Q: The target is bacterial L-dopachrome isomerase, with this sequence: MPFIKVETNVTVPDESGCLRKLSALAAELLGKPESYVLAELESGKRLLFGGSADPAAFVTLDSIGLPETRTPELSAALCGFLNRELGIPADRVYIAFGDIERHLFGWDGGTF

The starting binder is a nanobody, numbered sequentially along its chain: QWQLVESGGGLVQAGGSLRLSCTASGFTHRIYLTGWYRQTAGNEREWVAFIFDSGVTAYADSVKGRFTISRDNAKNTVYLQMNSLKPEDTAVYYCATLAEIDSRTGKLKFYWGQGTPVTVSS

Predicted starting complex, target first:
Amino acid sequence: MPFIKVETNVTVPDESGCLRKLSALAAELLGKPESYVLAELESGKRLLFGGSADPAAFVTLDSIGLPETRTPELSAALCGFLNRELGIPADRVYIAFGDIERHLFGWDGGTF
Amino acid sequence: QWQLVESGGGLVQAGGSLRLSCTASGFTHRIYLTGWYRQTAGNEREWVAFIFDSGVTAYADSVKGRFTISRDNAKNTVYLQMNSLKPEDTAVYYCATLAEIDSRTGKLKFYWGQGTPVTVSS
Repeated sequence: MPFIKVETNVTVPDESGCLRKLSALAAELLGKPESYVLAELESGKRLLFGGSADPAAFVTLDSIGLPETRTPELSAALCGFLNRELGIPADRVYIAFGDIERHLFGWDGGTF
Repeated sequence: QWQLVESGGGLVQAGGSLRLSCTASGFTHRIYLTGWYRQTAGNEREWVAFIFDSGVTAYADSVKGRFTISRDNAKNTVYLQMNSLKPEDTAVYYCATLAEIDSRTGKLKFYWGQGTPVTVSS
């Protein structure tokens, strides 16, 4: 049930490859089947971080039962991924973590 | 065949130091990070530290200032230097690596070592 989105001003040479890695990463970090992961990559955005157009990203990671005590670990792993794949420095990444209640998350015409 | 082999665990007095090693072999695809987790009986594994392929490091709050993670690329080995050890650091320490399953798809997976026990006595 994870949703992960990356918005970045970086142009991504292999967007499909990056997206597949992002999907797998979300599954591995949260210990959930990848079949439940929805991943989104938005590259080439106009972003300023601290007034600078240097490489930056905004990450959304939402899940039912998001482990709030693990968010430092999750932040570190996501930043490492973005640095390795896209060259984005960790201090130019914001991450929003969302713990979603089951009845507020819909799928297949119902809720979880 | 890939391997992650931990070593350096043992018994140490509170306030002492240990250095754990994790040697990787047989990984033929991109490695993103290597790190350490620890686990006490009946509890989930707890993250300790990461070192990224870039050399950047990150630490859990409970170990910042006391533990240092480092890498020797010539030996394919990651170290965890543990100083000022406390009884609450007693755990089995696991090496973990986030790496590609194969280069074509780029799918990622965590790979785990067998663990090395650390006991910190008061």

A: All structures and binding outcomes here are computed predictions, not measurements.

Q: Take asparagine in place of the binder's Phe50, with glutamate in place of Leu108: better binder, worse, or equivalent?

A: A far worse binder, by prediction. Phe50 in CDR2 rests against the target's Glu73, Ala76 and Ala77, and Leu108 in CDR3 against target Leu25 and Phe81. The mutant has no reliable pose. Polar groups probably suit these largely nonpolar patches poorly, but either substitution could be responsible.

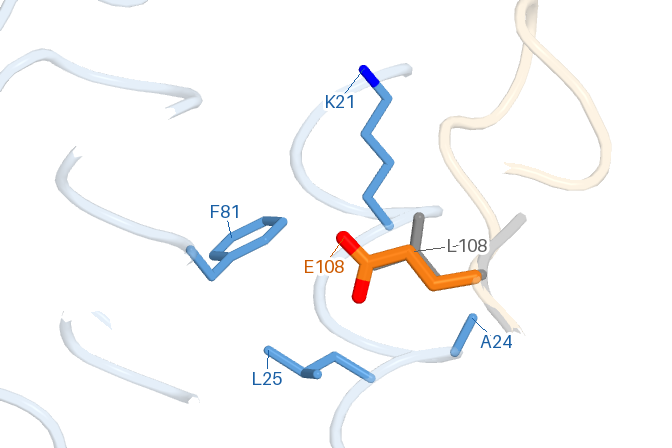
Glutamate in place of Leu108, overlaid on the earlier pose, with the old side chain gray, the new one orange, and target Lys21, Ala24, Leu25 and Phe81 blue. Each close-up shows one of several predicted models, with close polar atoms joined by dashes; the discussion ignores those that don't recur across predictions.

Q: Does arginine in place of Lys109 strengthen the nanobody's binding?

A: No, predicted binding stays about the same. Both long, positive side chains lie against the target's Glu28 from this CDR3 position, so arginine seems to add nothing. The starting sequence remains the working design.

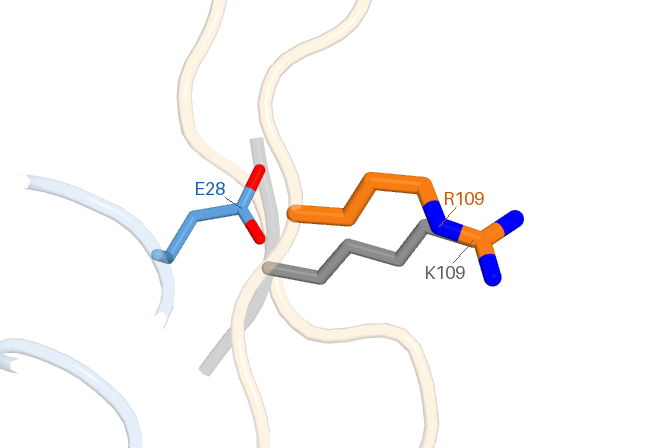
Arginine in place of Lys109, with target Glu28.

Q: How does isoleucine in place of Phe50 change binding?

A: It sharply erodes predicted binding. Isoleucine still meets the target's Glu73 and Ala76 but misses Ala77, and the binder's Trp47 loses target Ala76. New contacts elsewhere do not compensate. Being hydrophobic is apparently not enough here, and a broad ring may cover this helix better.

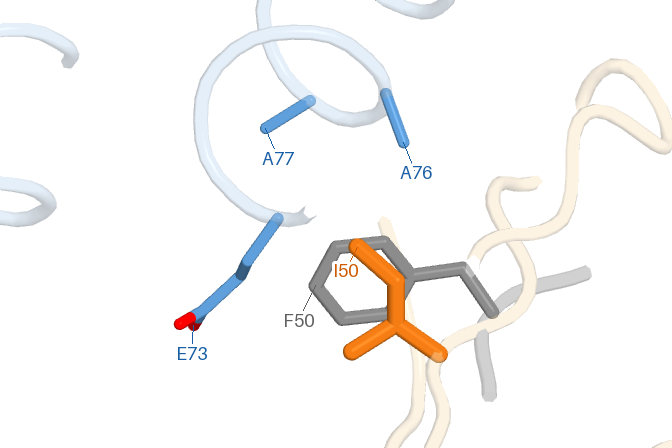
Isoleucine in place of Phe50, with target Glu73, Ala76 and Ala77.

Q: Does the mutant with glutamate in place of Ser103 bind more tightly than the working design?

A: Yes, it is predicted to bind far more tightly, and it becomes the working design. This CDR3 serine has no steady partner, and glutamate only grazes the target's Lys21. Elsewhere, binder Phe52 gains target Cys79, and binder Leu98 gains target Leu25. Attraction to the lysine may help, but the contacts do not explain so large a gain.

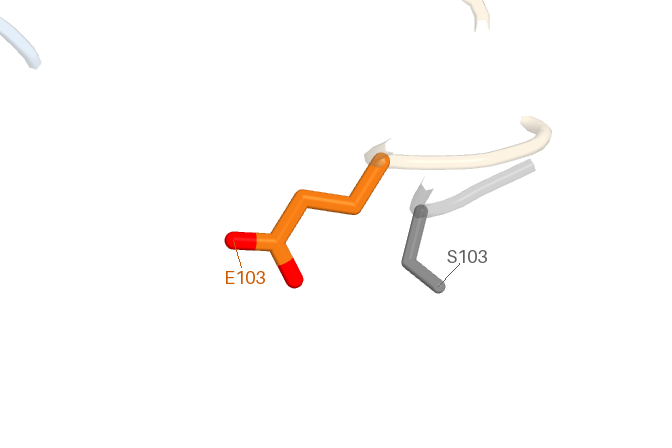
Glutamate in place of Ser103, with no target residue near enough to draw.

Q: How does aspartate in place of Leu33 rate: better, worse, or equivalent?

A: Far worse in the prediction. Leu33 in CDR1 sits against the target's Ala77, and with aspartate the binder cannot be placed with confidence. Burying a charge against a methyl group is probably costly.

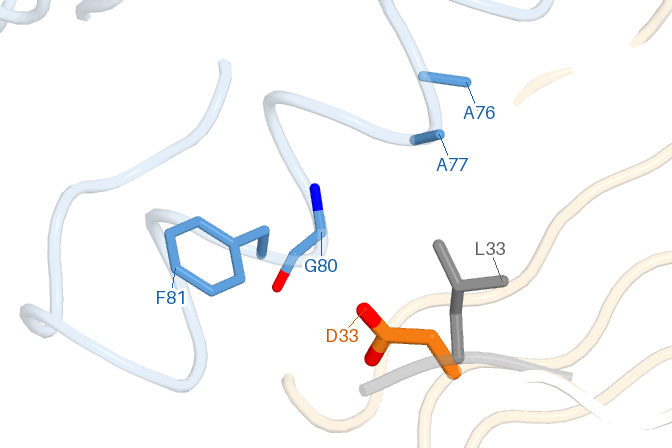
Aspartate in place of Leu33, overlaid on the earlier pose, with target Ala76, Ala77, Gly80 and Phe81.

Q: Does tyrosine in place of Arg30 strengthen binding?

A: No, modelled binding gets weaker. Arg30 in CDR1 forms a salt bridge with the target's Glu85, though it lies near the positive Lys21 and Arg84. Tyrosine trades that bridge for a hydrogen bond to target Arg84, while the binder's Phe52 and Ser54 lose contacts, which may contribute.

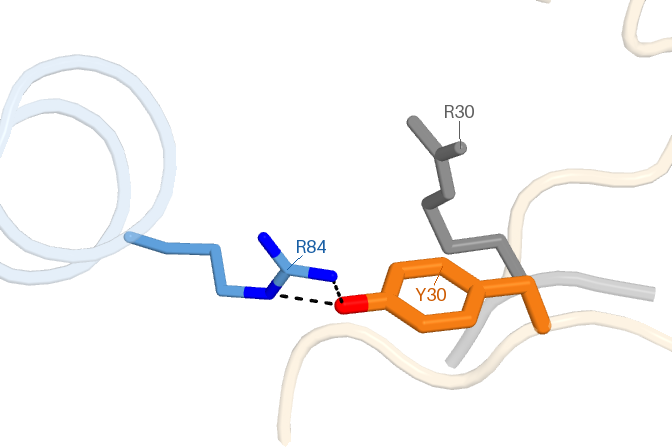
Tyrosine in place of Arg30, with target Arg84 and the old binder overlaid on the new pose.

Q: What does aspartate in place of Arg30 do to binding?

A: It leaves predicted binding about as it is, and is not kept. A salt bridge to the target's Arg84 replaces the one to Glu85, and binder Lys107 gains one to target Glu34. With both charges on offer nearby, position 30 can apparently take either sign.

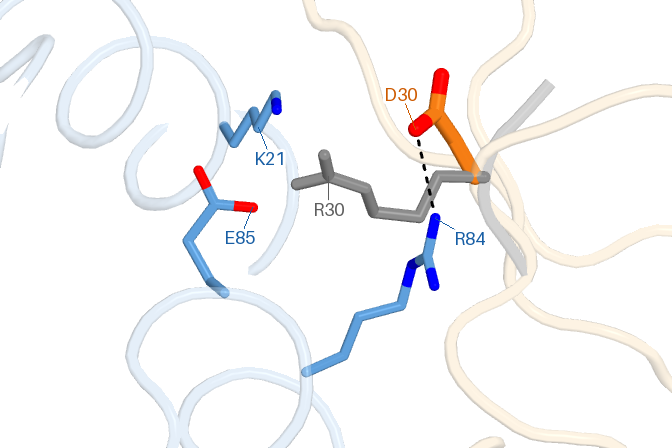
Aspartate in place of Arg30, with target Lys21, Arg84 and Glu85.

Q: With tryptophan in place of Tyr32 and arginine in place of Phe110, does the mutant bind more tightly than the working design?

A: No, computed binding is essentially unchanged, and neither is carried forward. In CDR1, tryptophan gives up a hydrogen bond to the target's Glu85 but adds Leu25 and Gly80 to its contacts with Phe81 and Arg84. In CDR3, arginine exchanges packing on target Glu28 and Leu29, and a backbone hydrogen bond, for salt bridges to Glu28 and Glu73, close to the positive Arg70. A gain could be masking a loss.

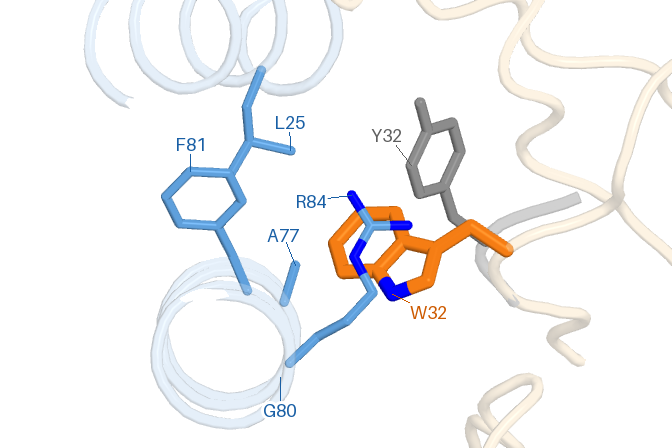
Tryptophan in place of Tyr32, with target Leu25, Gly80, Phe81 and Arg84 and the old binder overlaid on the new pose.

Q: Evaluate leucine in place of Glu100: better, worse, or equivalent?

A: A worse binder, as modelled. Glu100 in CDR3 makes a salt bridge with the target's Lys21, which leucine merely brushes. Losing the charge pair is the likely cost.

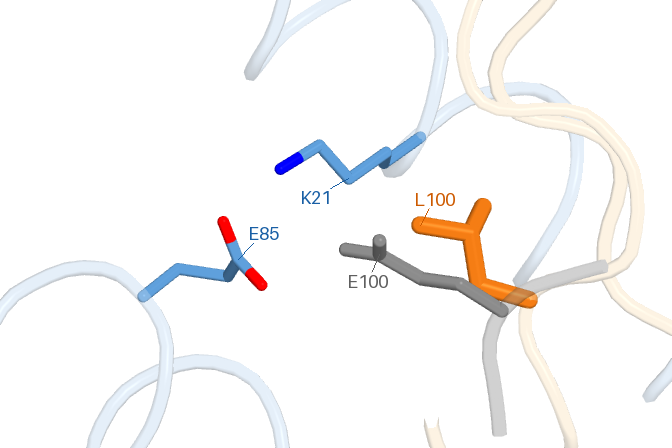
Leucine in place of Glu100, with target Lys21 and Glu85.

Q: Does tryptophan in place of Phe52 strengthen binding?

A: No, binding is expected to weaken. Phe52 in CDR2 covers the target's Ala76, Cys79 and Gly80, whereas tryptophan lies over Ala77, Gly80 and Phe81. Binder Leu33 loses target Ala77 and binder Tyr32 loses target Phe81, suggesting that the larger ring displaces its neighbours.

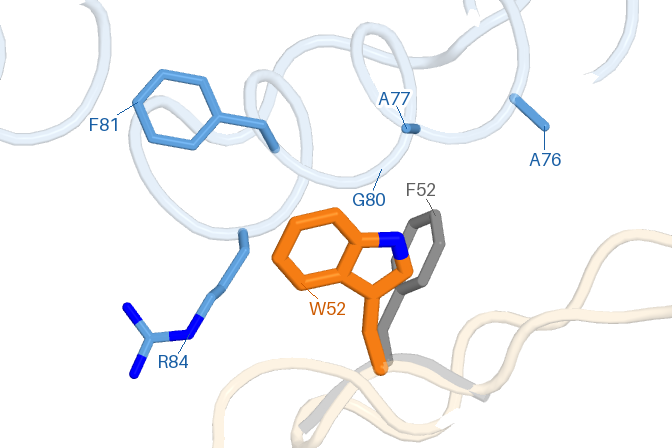
Tryptophan in place of Phe52, with target Ala76, Ala77, Gly80 and Phe81 and the old binder overlaid on the new pose.

Q: Briefly, how does histidine in place of Lys109 change binding?

A: It erodes predicted binding, although histidine stays against the target's Glu28 and adds a hydrogen bond to it. Since lysine and arginine perform alike, this acidic spot may prefer a long, positive side chain to a mostly neutral ring.

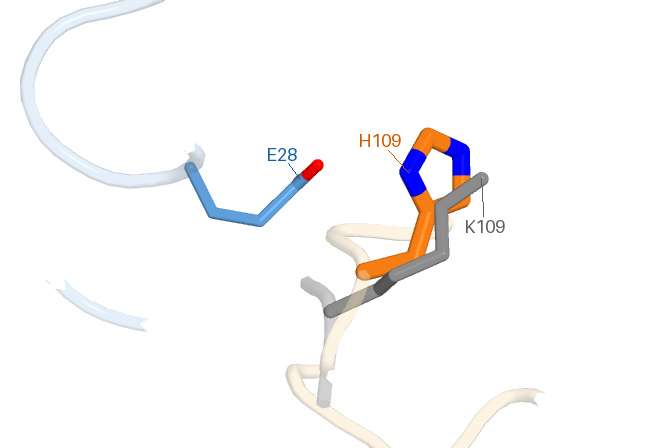
Histidine in place of Lys109, with target Glu28.

Q: Is binding tighter with lysine in place of Tyr32 and tryptophan in place of Arg104?

A: No, it is predicted to be far weaker. Tyr32 lies against the target's Phe81 and Arg84 and hydrogen-bonds to Glu85, while Arg104 in CDR3 hardly reaches target Arg20. No dependable pose emerges for the mutant. Losing the ring at 32 is a plausible cause, but the two effects cannot be separated.

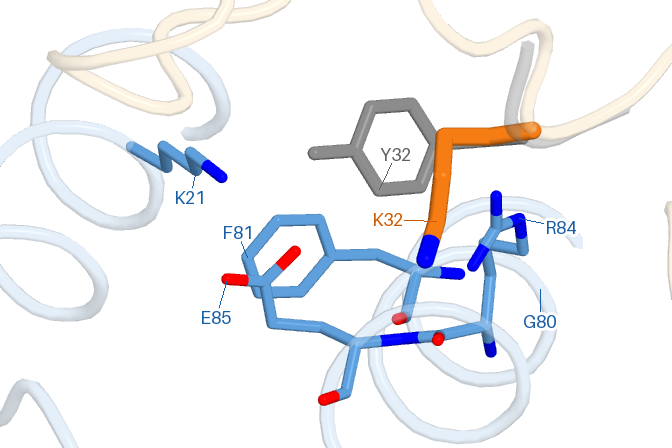
Lysine in place of Tyr32, overlaid on the earlier pose, with target Lys21, Phe81, Arg84 and Glu85.

Q: Consider phenylalanine in place of Ala58: better, worse, or equivalent?

A: A better binder by prediction, and the new working design. Alanine in CDR2 scarcely reaches the target's Ala76, whereas the ring spans Ala76, Cys79, Gly80 and the loop residue Ala90. It probably fills open space over these small, nonpolar residues.

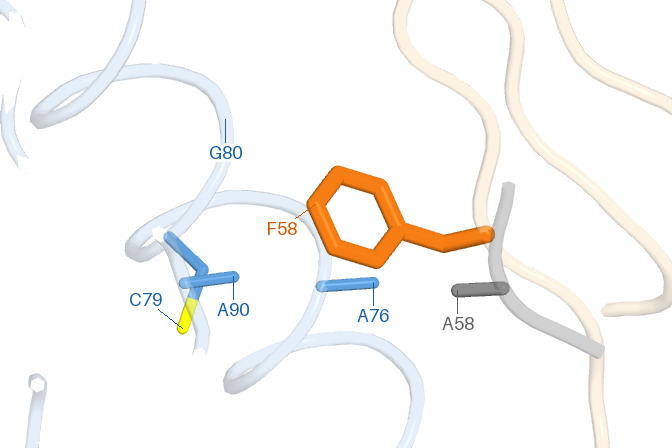
Phenylalanine in place of Ala58, with target Ala76, Cys79, Gly80 and Ala90.

Q: Does tyrosine in place of Phe110 strengthen binding?

A: No, computed binding gets much weaker. Phe110 nestles against the target's Glu28 and Leu29, with a backbone hydrogen bond to Glu28. The added hydroxyl may lack room or a partner, but the mutant gives no trustworthy pose to confirm that.

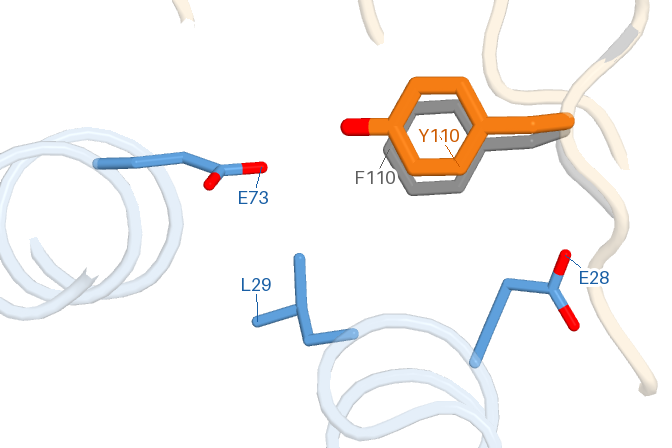
Tyrosine in place of Phe110, overlaid on the earlier pose, with target Glu28, Leu29 and Glu73.

Q: How does glycine in place of Phe58 affect binding?

A: It greatly erodes modelled binding. The ring's packing shrinks to a faint touch on the target's Ala76, and binder Phe50 loses its own contact with that residue. This supports the idea that the patch needs covering.

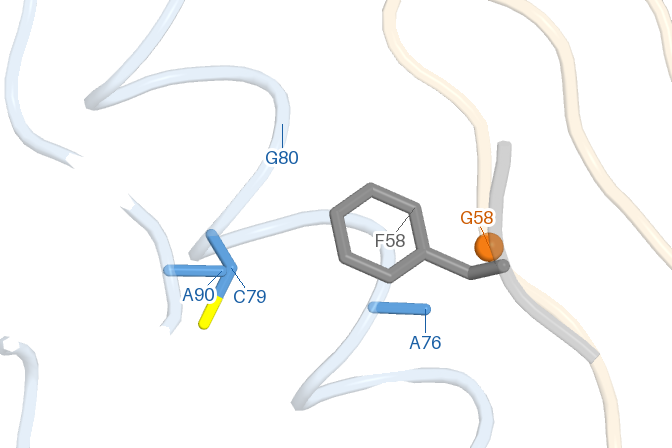
Glycine in place of Phe58, with target Ala76, Cys79, Gly80 and Ala90.

Q: Does the mutant with tryptophan in place of Tyr32 and asparagine in place of Ser54 bind more tightly than the working design?

A: Yes, it is predicted to bind more tightly, and both substitutions are kept. Tryptophan retains the target's Phe81 and Arg84 and adds Lys21. In CDR2, asparagine hydrogen-bonds to target Asn83, which serine only skims. Binder Arg104 also gains a backbone hydrogen bond to target Arg20. Greater reach may help at both positions, but neither earns the credit alone.

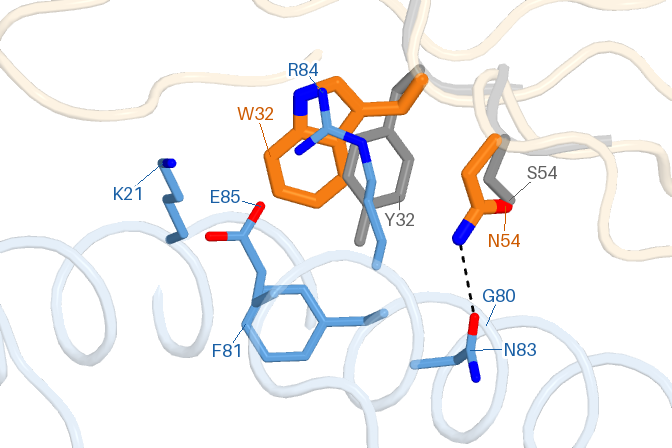
Tryptophan in place of Tyr32 and asparagine in place of Ser54, with target Lys21, Phe81, Asn83 and Arg84.

Q: Evaluate lysine in place of Phe110: better, worse, or equivalent?

A: Far worse, as computed. Lysine forms a salt bridge with the target's Glu28, but the packing on Glu28 and Leu29 and the backbone hydrogen bond disappear, and the pose shifts. One bridge seems a poor exchange for the ring. Arginine makes two, though in a different mutant.

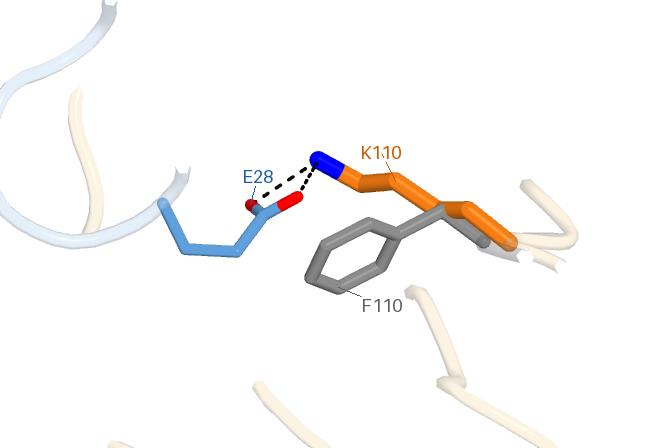
Lysine in place of Phe110, with target Glu28 and the old binder overlaid on the new pose.

Q: Do glutamate in place of Trp32 and tyrosine in place of Phe58 strengthen binding?

A: No, predicted binding gets weaker. Glutamate loses the packing on target Lys21, Phe81 and Arg84 and sits near the equally negative Glu85. Tyrosine keeps the contacts of Phe58 and adds a hydrogen bond to the backbone of target Gly80. That points toward glutamate as the cause, without isolating it.

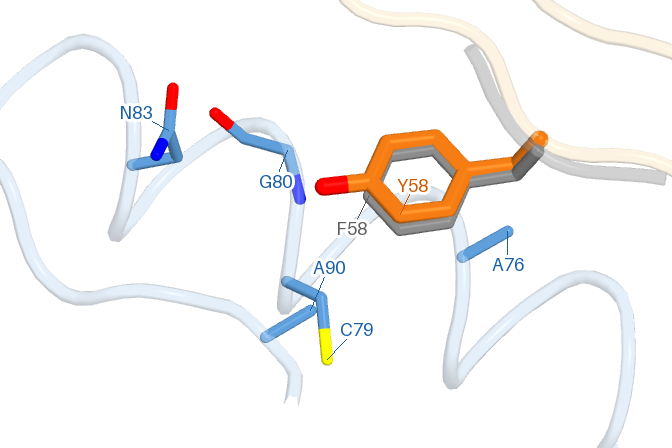
Tyrosine in place of Phe58, with target Ala76, Cys79, Gly80 and Ala90.

Q: Which design comes out best overall?

A: The one that adds Glu103, Phe58, Trp32 and Asn54. It is predicted to bind far better than the start, with a confidently modelled interface. Its sequence is: QWQLVESGGGLVQAGGSLRLSCTASGFTHRIWLTGWYRQTAGNEREWVAFIFDNGVTFYADSVKGRFTISRDNAKNTVYLQMNSLKPEDTAVYYCATLAEIDERTGKLKFYWGQGTPVTVSS

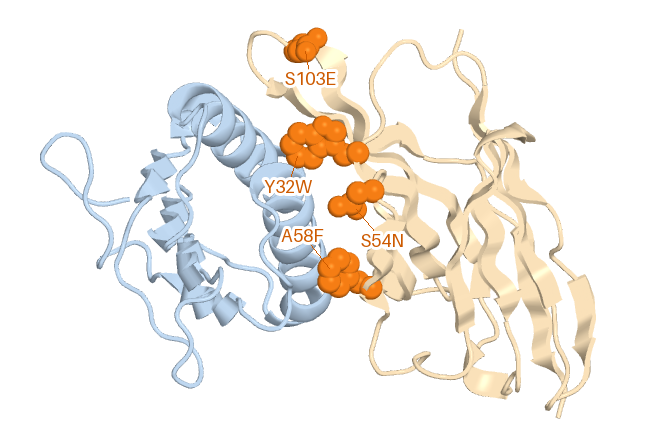
The final complex, with the target pale blue, the binder pale orange and side chains that differ from the start as orange spheres.

Q: What does this target want from a binder?

A: The predictions favor aromatic rings laid over its helices. The binder's Phe50, Phe52 and Phe58 cover the small residues around target Ala76 and Gly80, beside framework Tyr37 and Trp47 at target Glu73. Binder Trp32 covers target Lys21, Phe81 and Arg84, and binder Leu108 and Phe110 cover target Ala24, Leu25, Glu28 and Leu29.

Around that core, the favored design pairs binder Asp53 with target Arg84 and binder Asn54 with target Asn83. The predictions also prefer glutamate at binder positions 100 and 103 and a positive side chain at 109, though none holds a steady contact in the final model. Position 30 accepts either charge.

They argue against shrinking the binder's rings at 50 or 58, enlarging the one at 52, aspartate at 33, tyrosine at 30, tyrosine or lysine at 110, and, less certainly, a charge at 32 or 108. An extra hydrogen bond or salt bridge does not by itself promise better predicted binding, especially when it costs packing.